Interviewer: The target is Immunity protein 8 of a polymorphic toxin system, from Roseibium, and the binder is a nanobody, each numbered sequentially along its chain.
Target sequence: MTGKLYVVRWEFSYAGNGFQPIFDIREIPPADDLTMLARLTINDTGKFYGDDFGITILCGRDRYNVRQSGKQKASWKFIKCERFDPDEVEAQILALVDRCASDRFEQWMDCLRKHFNWEYEGMKPAPY
Starting nanobody, the first template: QVQLQESGGGLVQAGGSLRLSCAASGSEFSLDVMGWYRQAPGKQRELVAHSFLGRITYYADSVKGRFTISRDNAKNTVYLQMNSLKPEDTAVYYCNAKEFGNPFFRSEYWGQGTQVTVSS

Co-folded model of the target and the binder:
Amino acid sequence: MTGKLYVVRWEFSYAGNGFQPIFDIREIPPADDLTMLARLTINDTGKFYGDDFGITILCGRDRYNVRQSGKQKASWKFIKCERFDPDEVEAQILALVDRCASDRFEQWMDCLRKHFNWEYEGMKPAPY
Amino acid sequence: QVQLQESGGGLVQAGGSLRLSCAASGSEFSLDVMGWYRQAPGKQRELVAHSFLGRITYYADSVKGRFTISRDNAKNTVYLQMNSLKPEDTAVYYCNAKEFGNPFFRSEYWGQGTQVTVSS
């Protein structure tokens, strides 16, 4: 049986609203150029808890205006789009999450950390 | 502690220009968003312009084409060049900065404000 991942909470903010939080991507109208931040709570149970994962969406000309050096390669993760369409962006995010599905926690966590910014990235794990 | 210091406000005739500056001090981390809000008497504060990740810019429709935001990361300073000023641009202009950690919002900072007055 293949595991399933659930996005149990979505939070967005975008350049046009001063990066104020919104919770429905369809509040952001379609646009040629847009920068958006997404914060997802993801788990394998569907319950309302879990770690947060971030990703930045760059559409149109914003794809080419990011100043991110090679020395910051562990920093911001991006999805790049020709134009912003909220339905297509949501589908791309969900597809990326679904590609990480696994029955094993370590496997889907490692996959998510590869494609998203994990909120605890770079912090030392607690001893067990 | 992060502090934002605005300068460059003043009185100008309609059609004139002003340049605002905002210098940030006390930050141990990059301020990912820097920009400007304004508040006219009796109105809510509104976003004017901001710069994200160095070169991504946003402008309110009311200022697009007239205002230009720029940023000098070495000086941790943001500038707002305001051209073709109108009486409706009269407001207190506030510098704003936001700190994110990959890309989770962490903190927001405000300057004290600088008055811009455009006479007709």
């Amino acid at each position: 049986m293949t595991g399933k991942l659930y996005v149990v909470r979505w939070e967005f903010s975008y350049a046009g609203n001063g990066f104020q939080p919104i919770f429905d991507i369809r509040e952001i109208p379609p646009a040629d150029d847009l920068t958006m931040l997404a914060r997802l709570t993801i788990n394998d149970t569907g319950k309302f808890y879990g770690d947060d994962f971030g990703i930045t969406i760059l559409c149109g000309r914003d794809r080419y205006n990011v100043r991110q050096s090679g020395k910051q390669k562990a920093s911001w993760k991006f999805i790049k789009c020709e134009r912003f369409d909220p339905d297509e962006v949501e589908a791309q995010i969900l597809a990326l999450v679904d590609r990480c599905a696994s029955d094993r926690f370590e496997q889907w966590m490692d996959c998510l950390r590869k494609h998203f910014n994990w909120e605890y990235e770079g912090m030392k794990p607690a001893p067990y | 502690q992060v502090q934002l210091q605005e300068s460059g406000g003043g009185l100008v005739q309609a059609g004139g220009s002003l340049r605002l500056s905002c210098a940030a001090s006390g930050s141990e981390f990059s301020l990912d968003v820097m920009g400007w809000y304004r508040q006219a008497p009796g109105k809510q504060r509104e976003l004017v312009a901001h710069s994200f990740l160095g070169r991504i810019t946003y402008y309110a429709d009311s200022v697009k084409g007239r205002f230009t935001i720029s940023r000098d990361n070495a000086k941790n300073t943001v500038y707002l060049q305001m051209n073709s000023l109108k009486p409706e641009d009269t407001a207190v202009y506030y510098c704003n900065a936001k700190e994110f950690g990959n890309p989770f919002f962490r903190s927001e900072y405000w300057g004290q404000g600088t008055q811009v007055t455009v006479s007709s």

Designer: Every structure and every verdict on binding here is computed; no experiment stands behind any of them.

Interviewer: I wonder if you could help me understand the predicted effect of Y58T in CDR2 together with F104V in CDR3.

Designer: Recognition is predicted to suffer, and badly, so the template stays as it is. In the template, Y58 lies against target residues A15 and G16, while F104 covers R39, D52, F53, G54, N117 and E119. The mutant has no reliable modelled pose, so its new contacts can't be read. Both replacements are smaller and lack a ring, which probably leaves surface uncovered, but the pair can't be separated.

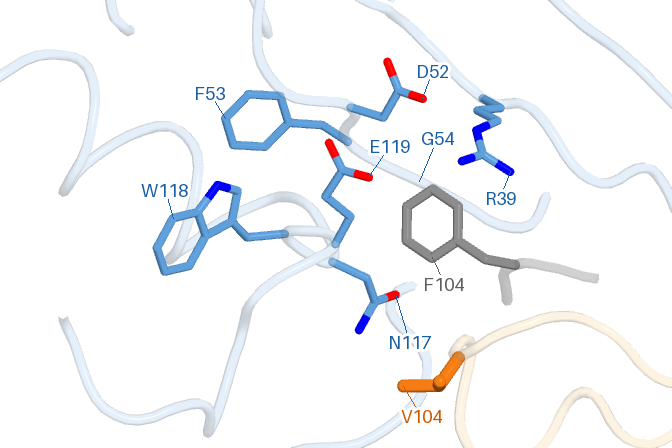
Close-up of F104V laid onto the template's pose, with the old side chain gray, the new one orange, and target residues including R39, F53, G54 and N117 in blue. Only one of the repeated predictions is pictured each time, with dashes for its possible hydrogen bonds; the text follows the consensus of the predictions, so the two can differ.

Interviewer: Can you tell me whether F52I, in CDR2, is expected to improve or worsen binding?

Designer: Worsen it, by a large margin in the prediction; the template keeps F52. That phenylalanine sits against the target's F19, T35 and W76. Isoleucine is still greasy but has no aromatic ring, and the likely cost is a poorer match to F19 and W76. The model doesn't place this mutant dependably either, so that remains an inference from the template's contacts.

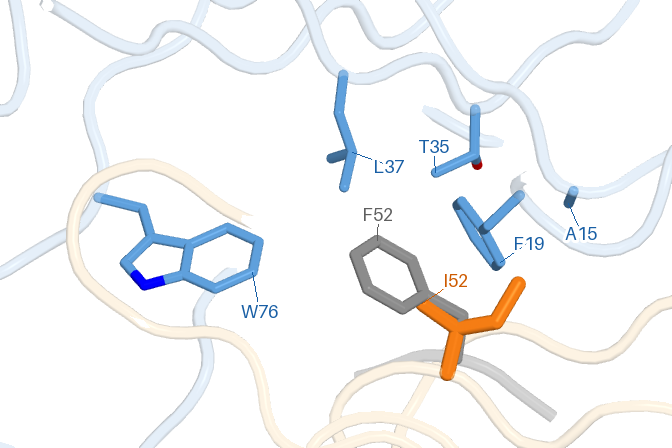
Close-up of F52I beside target residues F19, T35, L37 and W76.

Interviewer: Characterise the predicted outcome of Y58D in CDR2 with F105T in CDR3.

Designer: Strongly impaired binding, as modelled, and neither replacement is kept. Y58 touches the target's A15 and G16, whereas F105 has no steady target contact to lose. Aspartate swaps a broad ring for a small negative charge, and neither A15 nor G16 offers a charged side chain to pair with it. That makes Y58D the more obvious suspect, though with two changes and no trustworthy pose it isn't proven.

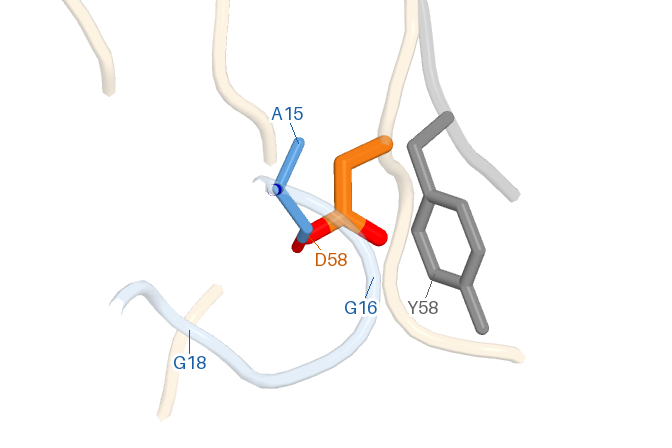
Close-up of Y58D beside target residues A15, G16 and G18.

Interviewer: I'd welcome your opinion on whether L53T in CDR2 plus F100R in CDR3 pushes the predicted affinity up or down.

Designer: Down, and steeply; the template is unchanged. L53 packs on the target's V66, W76 and F78, and its backbone hydrogen-bonds with that of R67. F100 packs on F19, L37 and W76. The mutant swaps two greasy side chains for a small polar one and a long charged one, which probably suits these largely hydrophobic neighbours poorly. No confident model shows where either new side chain goes, and the two effects can't be told apart.

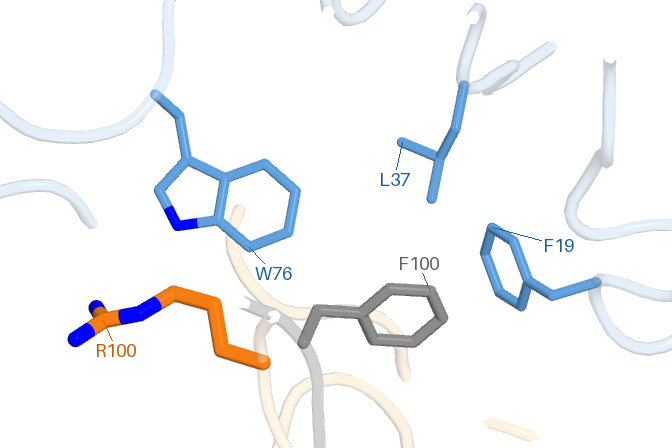
Close-up of F100R laid onto the template's pose, beside target residues F19, L37 and W76.

Interviewer: In what direction, if any, would R55K in CDR2 and P103L in CDR3 move predicted binding?

Designer: No clear direction; the prediction is about level, and the template stays put. K55 keeps the positive charge and the contact with the target's N65. L103 still meets W76 and N117 but trades L37 and G54 for I55. Nearby, the N102 side chain gains hydrogen bonds to the backbones of E119 and E121, while F104 loses N117. Those gains and losses may roughly cancel.

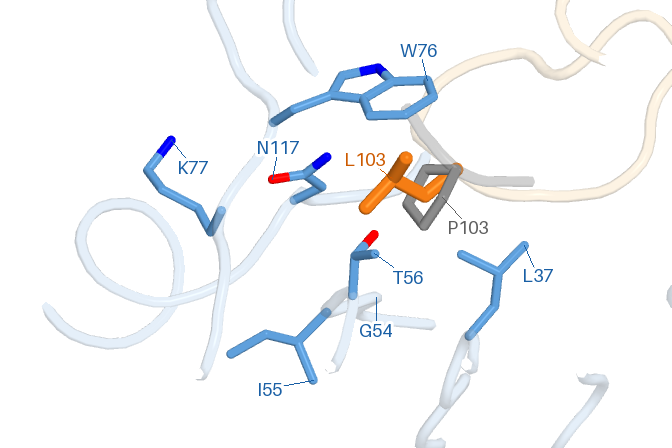
Close-up of P103L beside target residues L37, G54, I55, W76 and N117.

Interviewer: Would the P103V mutant be expected to bind better or worse than the template?

Designer: Better, according to the prediction, so V103 enters the template. Valine keeps W76 and N117 but gives up the proline's contacts with L37 and G54. Elsewhere, F52 reaches T56, F100 lets go of F19, and the N102 side chain gains hydrogen bonds to the backbones of E119 and E121. Those bonds may help, but they also appear with L103 in a mutant that comes out level, so they can't be the whole explanation.

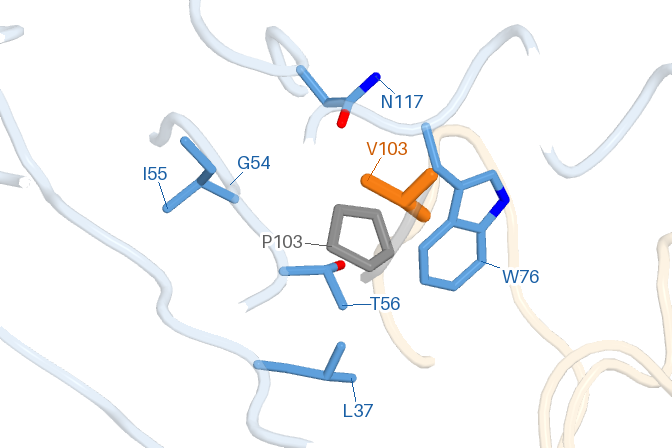
Close-up of P103V beside target residues L37, G54, W76 and N117.

Interviewer: From that new template, what does V103S do to predicted recognition?

Designer: Recognition looks essentially the same, and the template retains V103. Serine still touches W76 and N117, and adds a hydrogen bond to N117. Against that, N102 loses its contact with E121, including the hydrogen bond to that residue's backbone. One polar contact gained and another lost could plausibly balance out.

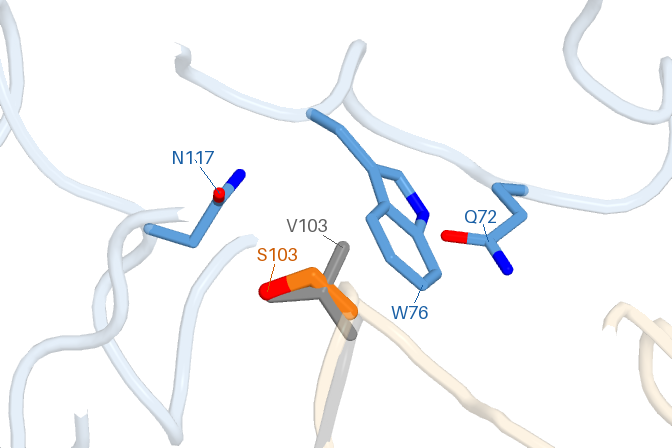
Close-up of V103S beside target residues Q72, W76 and N117.

Interviewer: Can you tell me whether F52W in CDR2 with F104N in CDR3 is predicted to improve or worsen binding?

Designer: Worsen it, by a wide margin, so both phenylalanines stay. W52 keeps F19 and T35 but exchanges T56 and W76 for M36 and L37. N104 holds on only to R39, losing D52, F53, G54 and E119. Asparagine is smaller and more polar than phenylalanine, so the lost coverage there is a likely contributor. How much W52 adds to the damage can't be said from this pair.

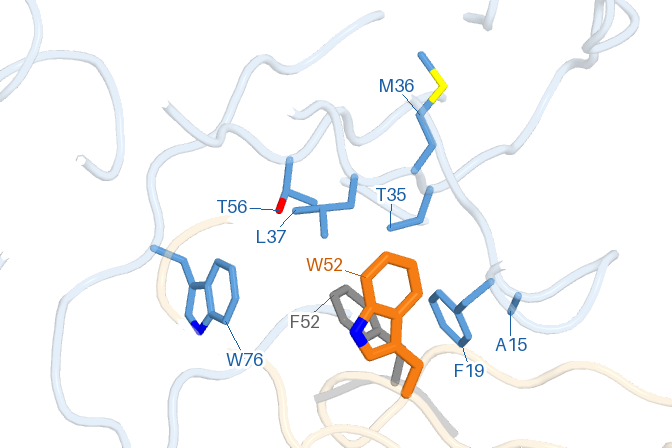
Close-up of F52W beside target residues F19, T35, M36, L37 and W76.

Interviewer: Characterise the predicted outcome of L53V, also in CDR2.

Designer: Impaired binding, though not a collapse; L53 remains in the template. Leucine packs on the target's W76 and F78, while valine keeps only W76. The shorter side chain probably can't fill the same space. N102 also loses its contact with E121, some distance along the interface.

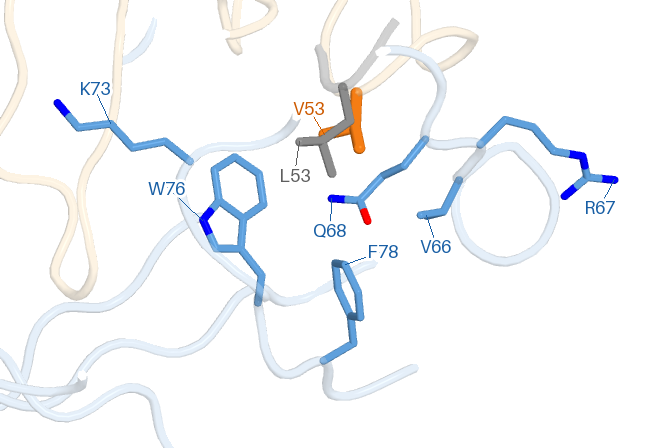
Close-up of L53V beside target residues V66, R67, W76 and F78.

Interviewer: Do you expect H50S in CDR2 together with K98Q in CDR3 to push the affinity up or down?

Designer: Up, in the prediction, and the template takes both. H50 makes a side-chain hydrogen bond to the backbone of A15 and packs on A15 and F19; S50 is left with only a slight contact to A15. Q98 preserves what K98 does, a side-chain hydrogen bond to the backbone of G18 and packing on F19. Meanwhile F29 gains K71 and K73, and F52 swaps T56 for L37. N102 loses E121 and V103 loses W76. The contacts don't clearly explain the improvement, and neither replacement can claim it alone.

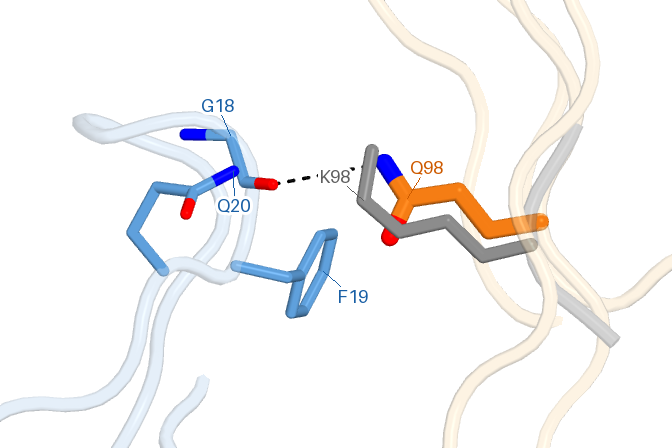
Close-up of K98Q beside target residues G18, F19 and Q20.

Interviewer: In what direction would F100Y and R106K, both in CDR3, move predicted binding?

Designer: Upward, and both join the template. Y100 keeps its ring against L37 and W76 but drops F19. K106 replaces arginine's packing on F19 with a side-chain hydrogen bond to that residue's backbone. N102 now contacts and hydrogen-bonds N117, and the V103 backbone also bonds to N117, while F105 loses R39. The extra polar contacts are a reasonable explanation, but the credit belongs to the pair.

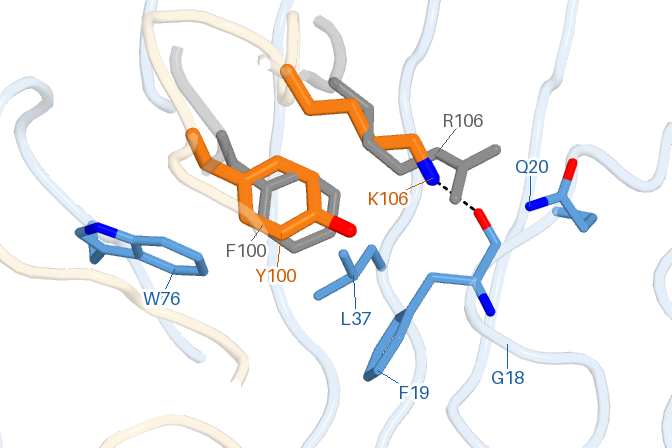
Close-up of F100Y and R106K beside target residues F19, L37 and W76.

Interviewer: Would a mutant with R55D and Y58W, both in CDR2, be predicted to bind better or worse than this template?

Designer: Worse, so neither is adopted. On charge alone, R55D looks attractive: R55 sits close to the target's R67, and D55 forms a salt bridge with it. W58 still packs on A15 and G16. But E28 loses its salt bridge with K71, F29 loses K73, and S30 loses its hydrogen bond to the backbone of S69. Those CDR1 losses may outweigh the new salt bridge; which replacement causes them isn't clear here.

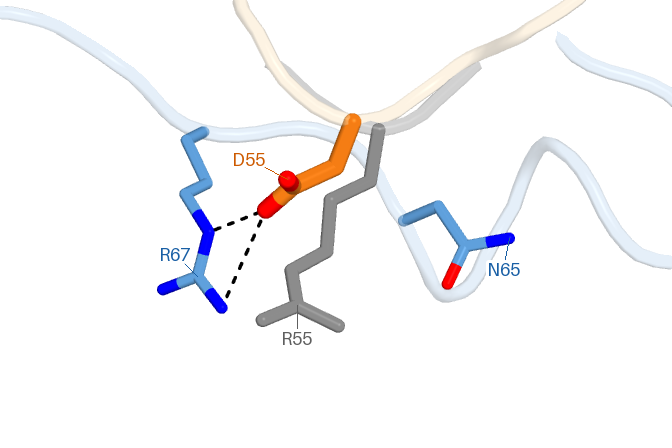
Close-up of R55D beside target residues N65 and R67.

Interviewer: And what is the predicted effect of I56V, again in CDR2?

Designer: Recognition suffers in the prediction, and I56 stays. Isoleucine packs on D62 and N65; valine, one carbon shorter, has no steady target contact. R55 picks up hydrogen bonds to T35 and the backbone of D62, but loses its backbone pairing with N65, and E28 again loses K71. The missing bulk at position 56 is the simplest explanation.

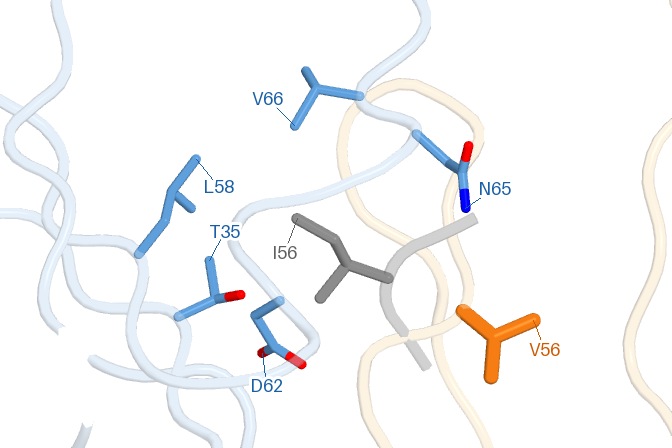
Close-up of I56V beside target residues T35, D62, N65 and V66.

Interviewer: Does Y58W on its own improve or worsen predicted binding?

Designer: It worsens it, and Y58 is kept. The contacts at the site itself don't show why, since tryptophan still packs on A15 and G16. The losses are elsewhere: E28 with K71, S30 with the backbone of S69, and N73 with the side chain of S69. Perhaps the larger ring system shifts the nanobody slightly. It also means the earlier pair with R55D contains at least one harmful replacement, leaving R55D itself unjudged.

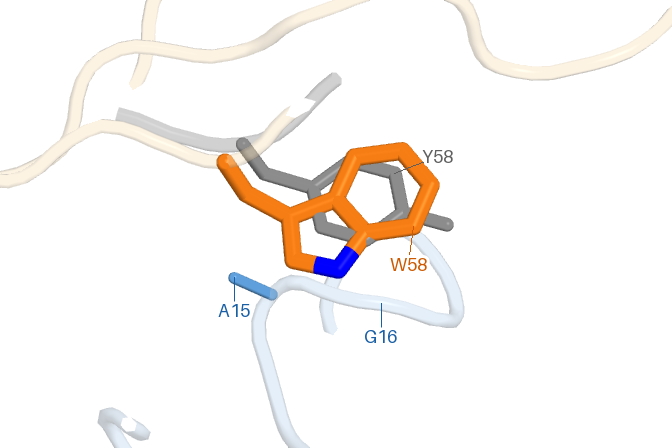
Close-up of Y58W beside target residues A15 and G16.

Interviewer: Characterise the expected outcome of S30T in CDR1 combined with Y58W.

Designer: Impaired binding, as predicted, so the template stands. T30 keeps its backbone pairing with K71 and hydrogen-bonds S69 itself rather than that residue's backbone. W58 again packs on A15 and G16, while E28 loses K71 and L53 loses V66. Since Y58W is unfavourable alone, the likeliest reading is that S30T fails to rescue it; S30T by itself remains untested.

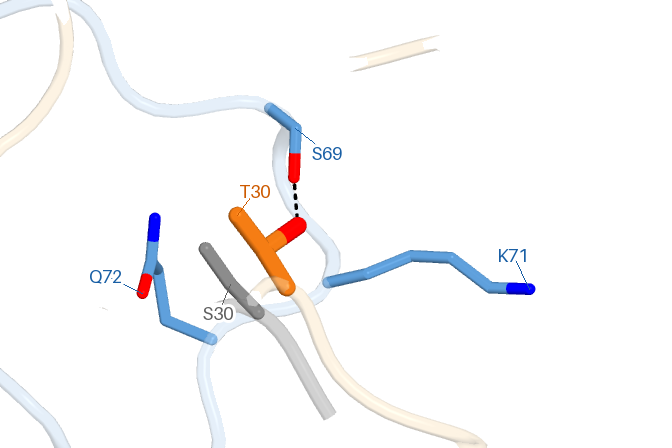
Close-up of S30T beside target residues S69, K71 and Q72.

Interviewer: So which design ends up best?

Designer: The template with H50S, K98Q, F100Y, P103V and R106K, which is predicted to be far better than the starting nanobody.
Final nanobody: QVQLQESGGGLVQAGGSLRLSCAASGSEFSLDVMGWYRQAPGKQRELVASSFLGRITYYADSVKGRFTISRDNAKNTVYLQMNSLKPEDTAVYYCNAQEYGNVFFKSEYWGQGTQVTVSS

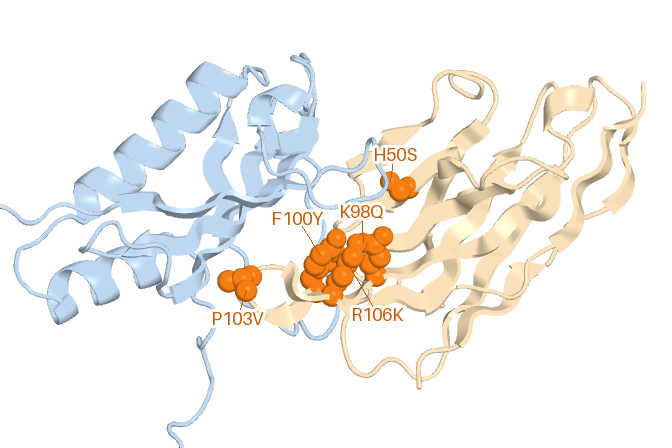
The whole final complex, with the target pale blue, the nanobody pale orange, and the side chains that differ from the start shown as orange spheres.

Interviewer: What does this target want from a binder?

Designer: The predictions favor a greasy, aromatic centre with polar contacts around it. The target's F19, L37 and W76 form the core, met by F52 and by an aromatic at 100. F52I is sharply unfavourable alone; at 100, tyrosine appears in an improved pair and arginine in a poor one. L53 and I56 need their full length, as valine is worse at either. Y58 should stay tyrosine: tryptophan is worse alone, and threonine and aspartate appear only in failing pairs. F104 looks worth keeping, though valine and asparagine there were also only seen in pairs.

Position 103 is more forgiving: valine beats proline, and serine matches valine. Around the rim, N102 reaches N117 and the backbones of E119 and E121, K106 reaches the backbone of F19, and E28 pairs with K71. Serine at 50 and glutamine at 98 are favored together, not separately proven.

What to avoid is trimming the greasy side chains, putting charge or small polar groups in the core, or enlarging Y58. A new salt bridge isn't enough by itself to promise a better prediction, as the mutant carrying R55D shows.